# Designing a nanobody against Entamoeba proteasome assembly chaperone 3

The target is proteasome assembly chaperone 3 from Entamoeba.

Target sequence: MASTKPSYSLIKGTEKQYTITTTISSDHLINVSITQYSDTQTMLICLSDCGCFSQWVVCTQTSTELRFGKSNSQNPFPTALSRQLFSLLGGVETLIVAIGIRNPSPEKLKLIASSIQRVLSSALHDISQQLPHLN

Starting nanobody, numbered sequentially rather than by an antibody scheme: QVQLVESGGGLVQPGGSLRLSCAASGFTFSDYMMYWVRQPPGKGLEWVSGISVNSELQIYADSVEGRFTIIRDNDKKMVYLQMTSLKTEDTAVYYCAKGSGPGEILGFGYEGQGTQVTVSS

Predicted structure:
Amino acid sequence: MASTKPSYSLIKGTEKQYTITTTISSDHLINVSITQYSDTQTMLICLSDCGCFSQWVVCTQTSTELRFGKSNSQNPFPTALSRQLFSLLGGVETLIVAIGIRNPSPEKLKLIASSIQRVLSSALHDISQQLPHLN
Amino acid sequence: QVQLVESGGGLVQPGGSLRLSCAASGFTFSDYMMYWVRQPPGKGLEWVSGISVNSELQIYADSVEGRFTIIRDNDKKMVYLQMTSLKTEDTAVYYCAKGSGPGEILGFGYEGQGTQVTVSS
Repeated sequence: MASTKPSYSLIKGTEKQYTITTTISSDHLINVSITQYSDTQTMLICLSDCGCFSQWVVCTQTSTELRFGKSNSQNPFPTALSRQLFSLLGGVETLIVAIGIRNPSPEKLKLIASSIQRVLSSALHDISQQLPHLN
Repeated sequence: QVQLVESGGGLVQPGGSLRLSCAASGFTFSDYMMYWVRQPPGKGLEWVSGISVNSELQIYADSVEGRFTIIRDNDKKMVYLQMTSLKTEDTAVYYCAKGSGPGEILGFGYEGQGTQVTVSS
């Protein structure tokens, strides 16, 4: 989908908090929210196709920690996805990922990561239309 | 005070190459996402590219993907934009931009005078 602009909503909550909401089409529709907390260099990504969350992962430069839910070496989807999203977001100190995804797979991981990258690029373009002058 | 000083623009023929530079000062450079934006004649600003604090991620607008490369040097506090296969549509004033806060992706601004790139036969 290189040429199609993704559908999303960008909402400024507080002065230093921005939220993007979007959906990703898969075997089930995945609801996505991406919230930037500028004061603490923290990003929250919520991903659900079931209306609930069953895993919660915290990523930093040096660690990937499953803080809630189940995962193991034979089903690493929560930590693998979260680590890839952390790499994609390359400037945050802390990423928190809340996950409620049915039928996880490497293909679904790639779909989610690429979709988020495209939404971020579109949001950066729209933000550039009204850039503030620094100083 | 934040200072971003762009240079390296010029007149080039279609298909040509050019490398833009941005010298940054007045902030902890290595903590901030950096961007290039451009303003084509008679149009608003448009985002071109961004680079993460440790260069692990580079992202590009669809219109420049595969032709432009963003590079940063945290030791020298420099950002570069290597442009190849230039088209007349790339004609614009190019500005370096800085993230609004440390690690912030969704928010950035510019300060400098920009550097003019003109792609013309």

Every structure and outcome here is a model's prediction, not a laboratory measurement.

## Round 1

Problem: Is predicted binding diminished when the nanobody carries S52->N, Q58->R and G101->S?

Solution: No; it is enhanced, and this variant becomes the parent sequence. In the binder's CDR2 loop, S52 rests against target G90, whereas N52 hydrogen-bonds to the backbone of target L88 and L89. Binder R58 makes no lasting contact, and S101 only grazes target S38. The asparagine amide is a plausible source of the gain, but this round does not isolate it.

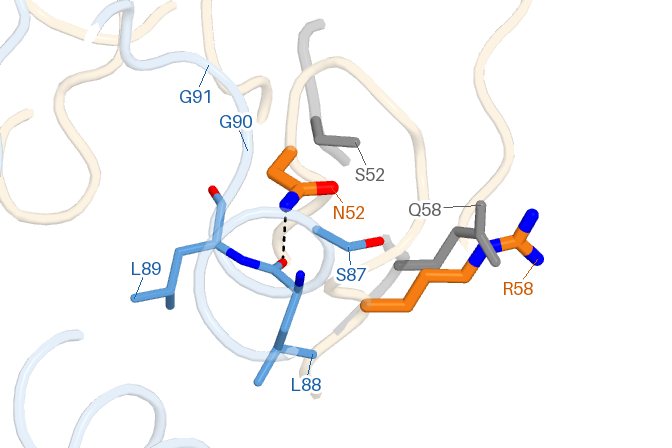
S52->N and Q58->R are shown with old side chains in gray, new ones in orange and target residues S87 to G91 in blue. Throughout, dashed lines are the polar contacts of just the one model drawn; a bond that most other predictions lack is treated as absent in the text.

## Round 2

Problem: Is V53->N bad news for binding?

Solution: Yes, predicted binding suffers, so the parent sequence stays. Binder V53 lies against target G91, and N53 hydrogen-bonds to that glycine's backbone instead. A polar group must shed water to form such a bond, which may make it a poorer bargain here than a simple nonpolar contact.

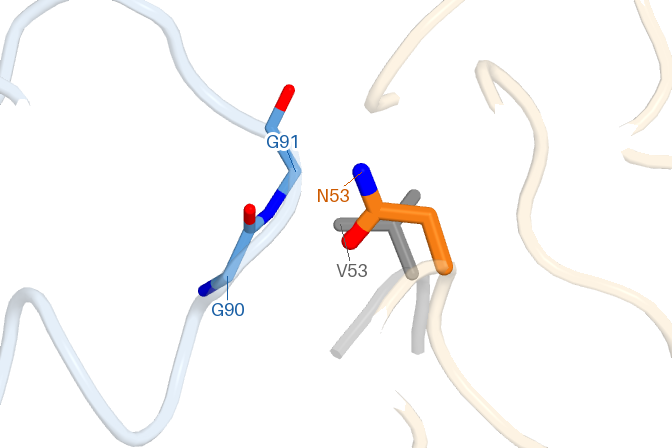
V53->N is shown beside target G90 and G91.

## Round 3

Problem: Tighter or looser binding after L57->T and P102->H?

Solution: Much looser, by prediction, and neither is kept. In the parent sequence, binder L57 touches target L88 and Q117, while P102, in the binder's CDR3 loop, meets target Q41. The variant cannot be placed reliably, so its contacts are unknown. Losing leucine's nonpolar reach or proline's rigidity could each be costly.

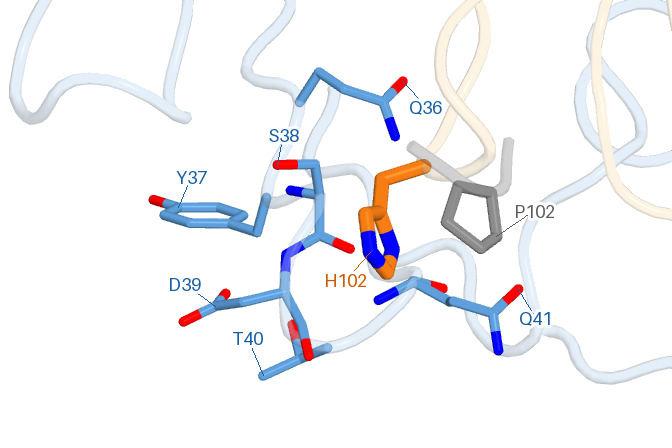
P102->H is shown near target Q36 to Q41, with the variant laid onto the earlier design's pose.

## Round 4

Problem: How would you characterise the binding outcome of Y35->W with L106->I?

Solution: Severely impaired binding is predicted, and the parent sequence stands. Binder Y35 and L106 both touch target helix residue L124, and L106 also reaches target Y18, I20 and I127. No trustworthy arrangement emerges for the variant. Both substitutions preserve hydrophobic character, which suggests that this patch is also sensitive to shape.

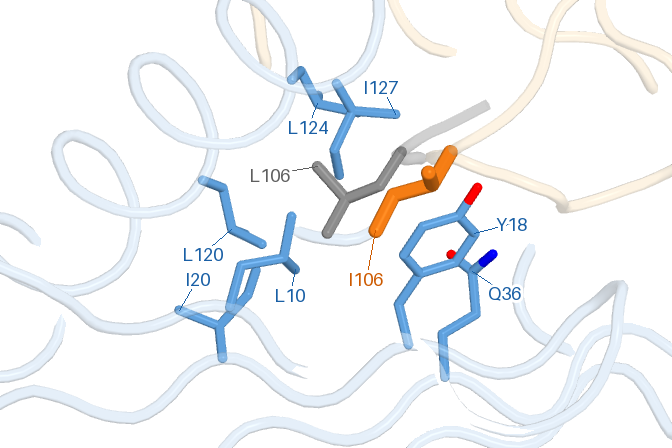
L106->I is shown among target residues including Y18, I20, L124 and I127.

## Round 5

Problem: Is binding diminished in the variant with V53->Q and G103->Y?

Solution: Yes, it is predicted to be diminished, and both are dropped. Binder Q53 only brushes target G90 and G91, where valine sits against G91. Binder Y103 leans on target Q41 and G91 but lacks the glycine's backbone hydrogen bond to target Q36. Either change may hurt, though the result agrees with round 2 in disfavoring an amide at position 53.

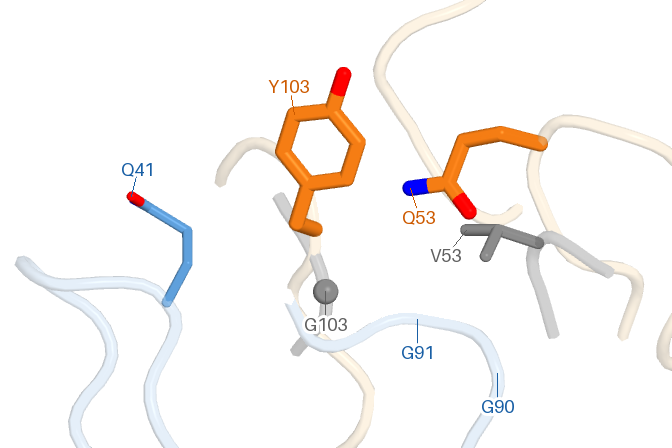
G103->Y and V53->Q are shown with target Q41, G90 and G91.

## Round 6

Problem: Plainly put, is L106->F bad news for binding?

Solution: Yes, modelled binding suffers, so leucine stays. Binder F106 keeps target Y18, L124 and I127 and trades I20 for Q36. Elsewhere, binder V53 loses target G91 and binder L57 loses target Q117. The larger, flatter ring seems to fit locally at some expense to CDR2.

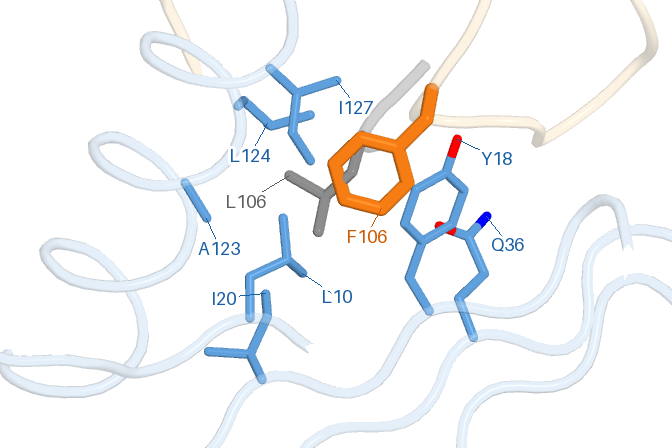
L106->F is shown with target residues including Y18, Q36, L124 and I127.

## Round 7

Problem: Tighter or looser binding after N52->L?

Solution: Looser, the model predicts, and asparagine is retained. Binder L52 touches target L89, but its hydrocarbon side chain cannot reproduce asparagine's hydrogen bonds to the backbone of target L88 and L89. Because this substitution comes alone, it supports the idea that this exposed helix end prefers a polar partner.

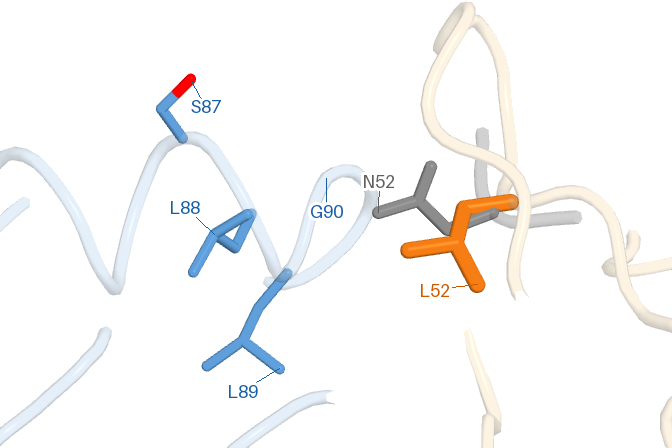
N52->L is shown beside target S87 to G90.

## Round 8

Problem: What is the binding outcome of L57->Y with E104->N?

Solution: Greatly impaired binding is expected, and neither carries forward. Binder Y57 lies against target S87 and G90, abandoning leucine's partners L88 and Q117. Binder E104 touches target Y18 and Q36, whereas N104 hydrogen-bonds to Q36 and touches S38. Binder N52 also loses its bond to target L88. Tyrosine may be too bulky for leucine's place, but its effect cannot be separated from that of N104.

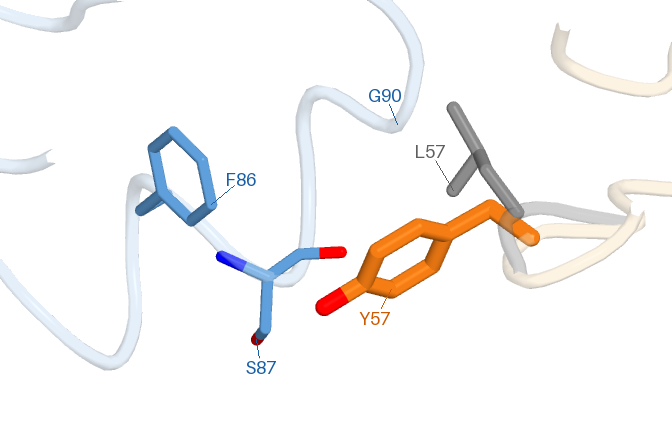
L57->Y is shown with target F86, S87 and G90, with the old binder laid onto the new pose.

## Round 9

Problem: Is binding to the target diminished in the E56->K variant?

Solution: No; predicted binding is enhanced, and K56 joins the parent sequence. Binder E56 merely rests against target S87, while K56 hydrogen-bonds to it. Neighboring binder L57 also gains target L120. Lysine's long, flexible side chain ends in a hydrogen-bond donor, which probably suits this site, although the reversed charge could contribute too.

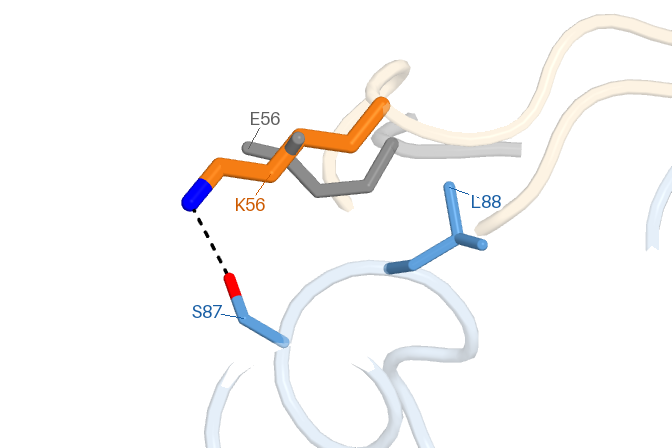
E56->K is shown next to target S87 and L88.

## Round 10

Problem: Are P102->N and Y110->W bad news for binding?

Solution: Yes, computed binding suffers badly, and both are discarded. In the parent sequence, binder P102 only skims target Q41, while binder Y110 hydrogen-bonds to the backbone of target P132 and touches L134 in the target's tail. The variant has no dependable placement. Tryptophan may upset the hold on the tail, or losing proline may loosen CDR3.

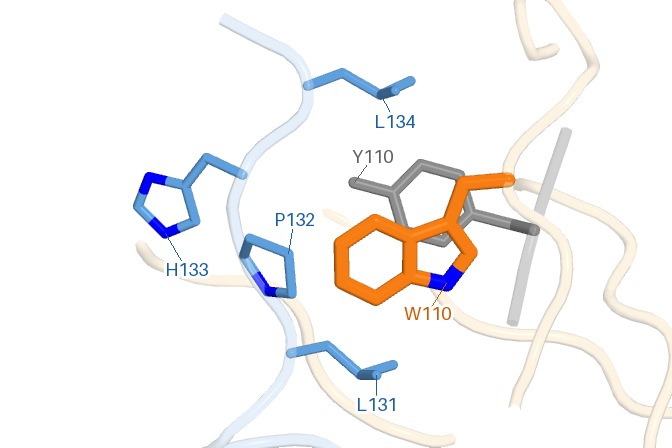
Y110->W is shown with target L131 to L134, with the variant laid onto the earlier design's pose.

## Round 11

Problem: Tighter or looser binding after L57->V, L106->Y and Y110->V?

Solution: Far looser in the prediction, so the parent sequence is unchanged. Binder L57 and L106 share target L120 within a largely hydrophobic surface, and binder Y110 holds the target's tail. The valines shorten two of these side chains, while tyrosine brings bulk and a hydroxyl to position 106. With no credible structure for the variant, the cause remains open.

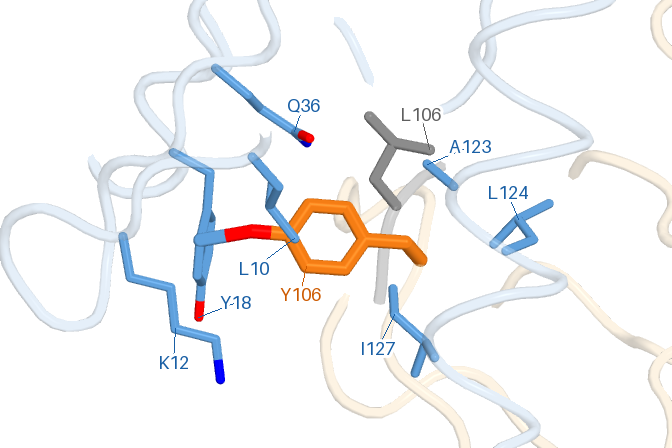
L106->Y is shown among target residues including Y18, Q36, L124 and I127.

## Round 12

Problem: How would you characterise binding after N52->T, R58->K and E104->S?

Solution: Sharply impaired, as modelled, and none is kept. In the parent sequence, binder N52 bonds to the backbone of target L88 and L89, binder E104 bonds to target Q36 and S38, and binder R58 hardly reaches target Q117. Threonine and serine may be too short to keep those contacts, but the variant's position is too uncertain to confirm this.

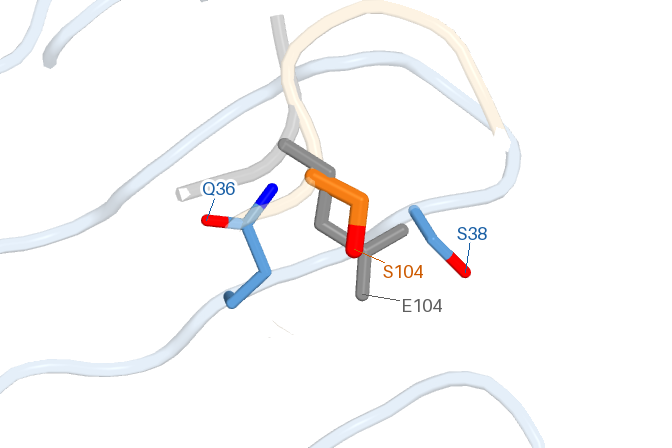
E104->S is shown with target Q36 and S38.

## Round 13

Problem: Is binding diminished in the variant with L57->Y and I105->Y?

Solution: Yes, computed binding is diminished, and the parent sequence remains. Binder Y57 keeps target L88 and gains G90 but loses Q117 and L120. Binder Y105 retains isoleucine's contacts, adding target M43 and a hydrogen bond to the backbone of target L88. However, the nanobody shifts, and its N52 loses the bonds to target L88 and L89. Making room for the rings may cost more than their new contacts return.

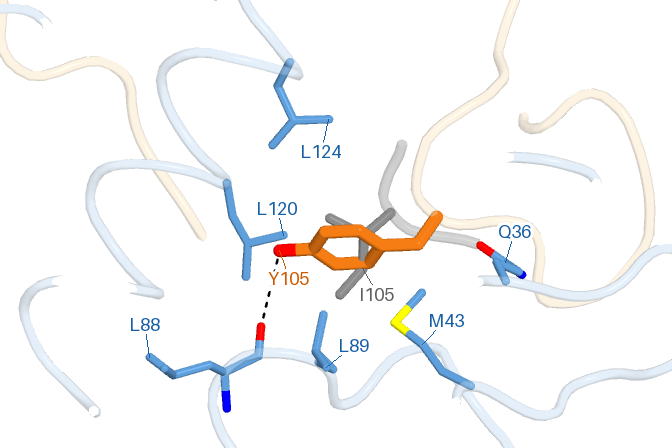
I105->Y is shown with target Q36, M43, L88, L89, L120 and L124.

## Round 14

Problem: Frankly, are G103->A, E104->N and I105->L bad news for binding?

Solution: Yes, predicted binding suffers greatly, and all three are dropped. Binder A103 improves on glycine's faint contacts, touching target Q41 and V92 and bonding through its backbone to target Q36. But binder N104 loses glutamate's bonds to target Q36 and S38. Binder L105 touches target Q36 and M43, giving up L89, L120 and its backbone bond to Q36. These losses plausibly outweigh the added contacts.

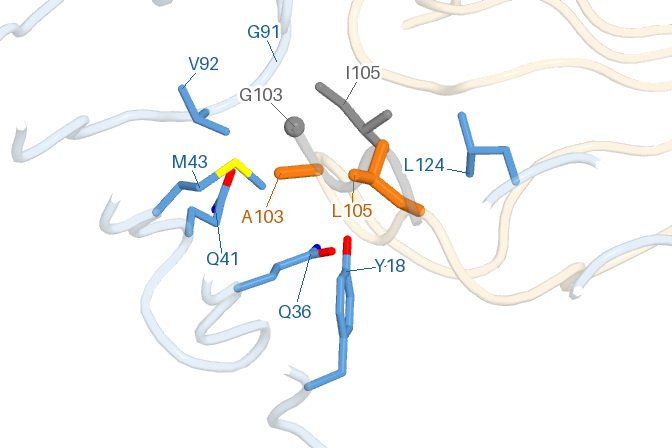
I105->L and G103->A are shown with target residues including Q36, Q41, M43 and V92.

## Round 15

Problem: Tighter or looser binding after L57->E and I105->A?

Solution: Much looser binding is predicted, and neither is adopted. In the parent sequence, binder L57 and I105 together cover target L88, L89 and L120. The model finds no convincing fit for the variant. Placing a charge beside these leucines and trimming isoleucine to alanine could both undermine hydrophobic packing.

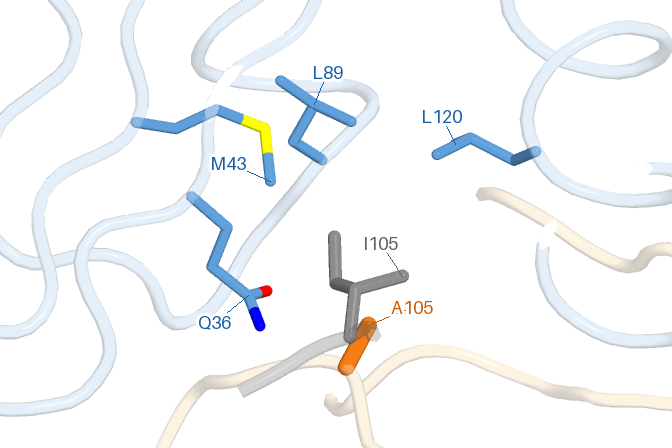
I105->A is shown with target Q36, M43, L89 and L120, with the variant laid onto the earlier design's pose.

## Round 16

Problem: What is the binding outcome of E104->V with G109->E?

Solution: Improved binding is predicted, and both enter the parent sequence. Binder V104 nestles against target Q36 and S38 without glutamate's hydrogen bonds, while binder position 109 has no persistent contact before or after. Binder I105 gains target V92, binder L106 trades target I20 for A123, and binder N52 moves a bond from target L89 to G90. Valine may help the loop settle, but the contacts do not clearly explain the gain, and neither substitution is tested alone.

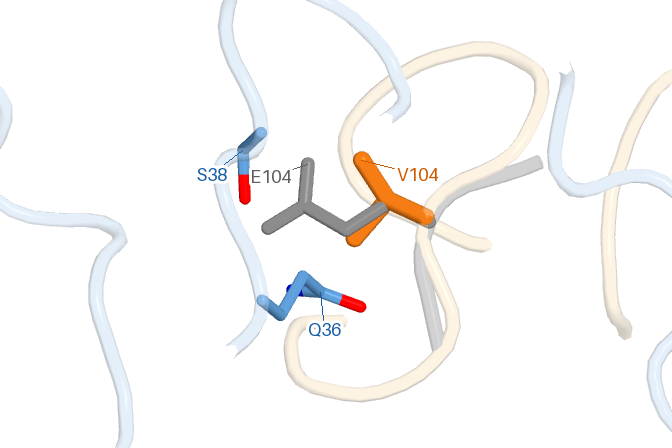
E104->V is shown beside target Q36 and S38.

## Round 17

Problem: Is binding diminished in the variant with K56->L and I105->F?

Solution: Yes, modelled binding is greatly diminished, so the parent sequence is kept. Binder L56 only brushes target S87 and L88, without lysine's hydrogen bond. Binder F105 keeps the backbone bond to target Q36 and contact with M43, L89 and V92, but both it and binder L57 lose target L120. The missing bond and the poorer cover of L120 are both plausible causes.

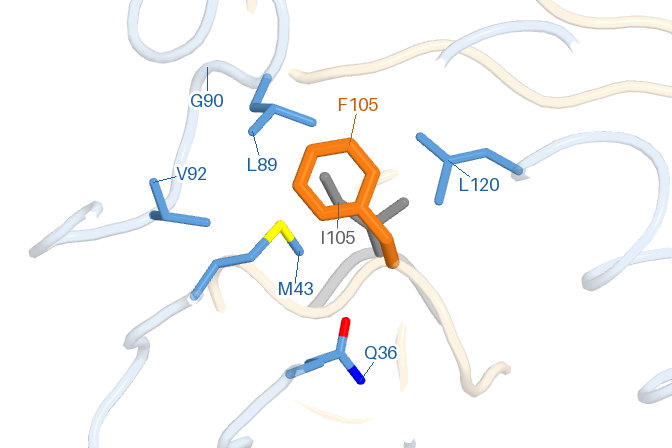
I105->F is shown with target Q36, M43, L89, G90, V92 and L120.

## The resulting design

The best design comes from round 16 and is predicted to bind far better than the start. It carries S52->N, E56->K, Q58->R, G101->S, E104->V and G109->E.

Final sequence: QVQLVESGGGLVQPGGSLRLSCAASGFTFSDYMMYWVRQPPGKGLEWVSGINVNSKLRIYADSVEGRFTIIRDNDKKMVYLQMTSLKTEDTAVYYCAKGSSPGVILGFEYEGQGTQVTVSS

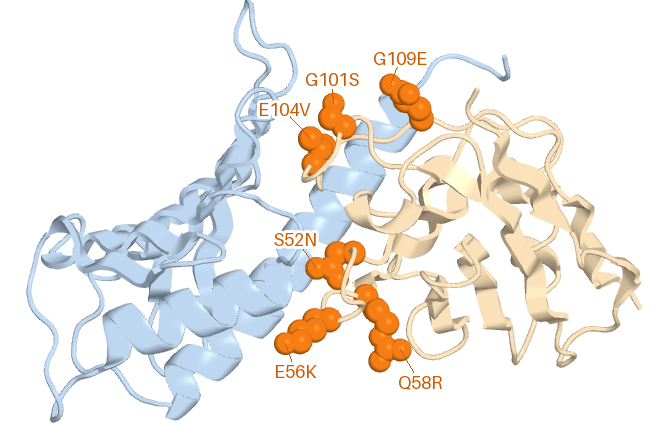
The whole final complex is shown with the target in pale blue, the binder in pale orange and side chains that differ from the start as orange spheres.

## What this target wants from a binder

The predictions favor aliphatic side chains of the original size and shape at the hydrophobic center. Binder L57 meets target L88, Q117 and L120; binder I105 meets target M43, L89, V92 and L120; and binder L106 spans target Y18 to L124. The backbone of binder I105 and L106 also hydrogen-bonds to target Q36. Every variant altering these three positions fares worse, though only L106->F is tested alone.

Around target S87 to G90, the predictions favor hydrogen-bond donors, namely binder N52 and K56, alongside a small nonpolar V53. Valine also appears suitable at binder position 104, with the caveat that it arrives together with E109. The binder's aromatic Y35, W47 and F108 line the target helix around L124, and binder Y110 holds the tail at target L131 to L134.

The predictions argue against aromatic rings at binder positions 57, 105 and 106, shorter or charged replacements there, and amides at 53. Changes to binder Y35, P102, G103 or Y110 also look risky, although that evidence comes only from combined substitutions. A new hydrogen bond or a larger side chain is not enough in itself, especially when it displaces contacts the binder already makes.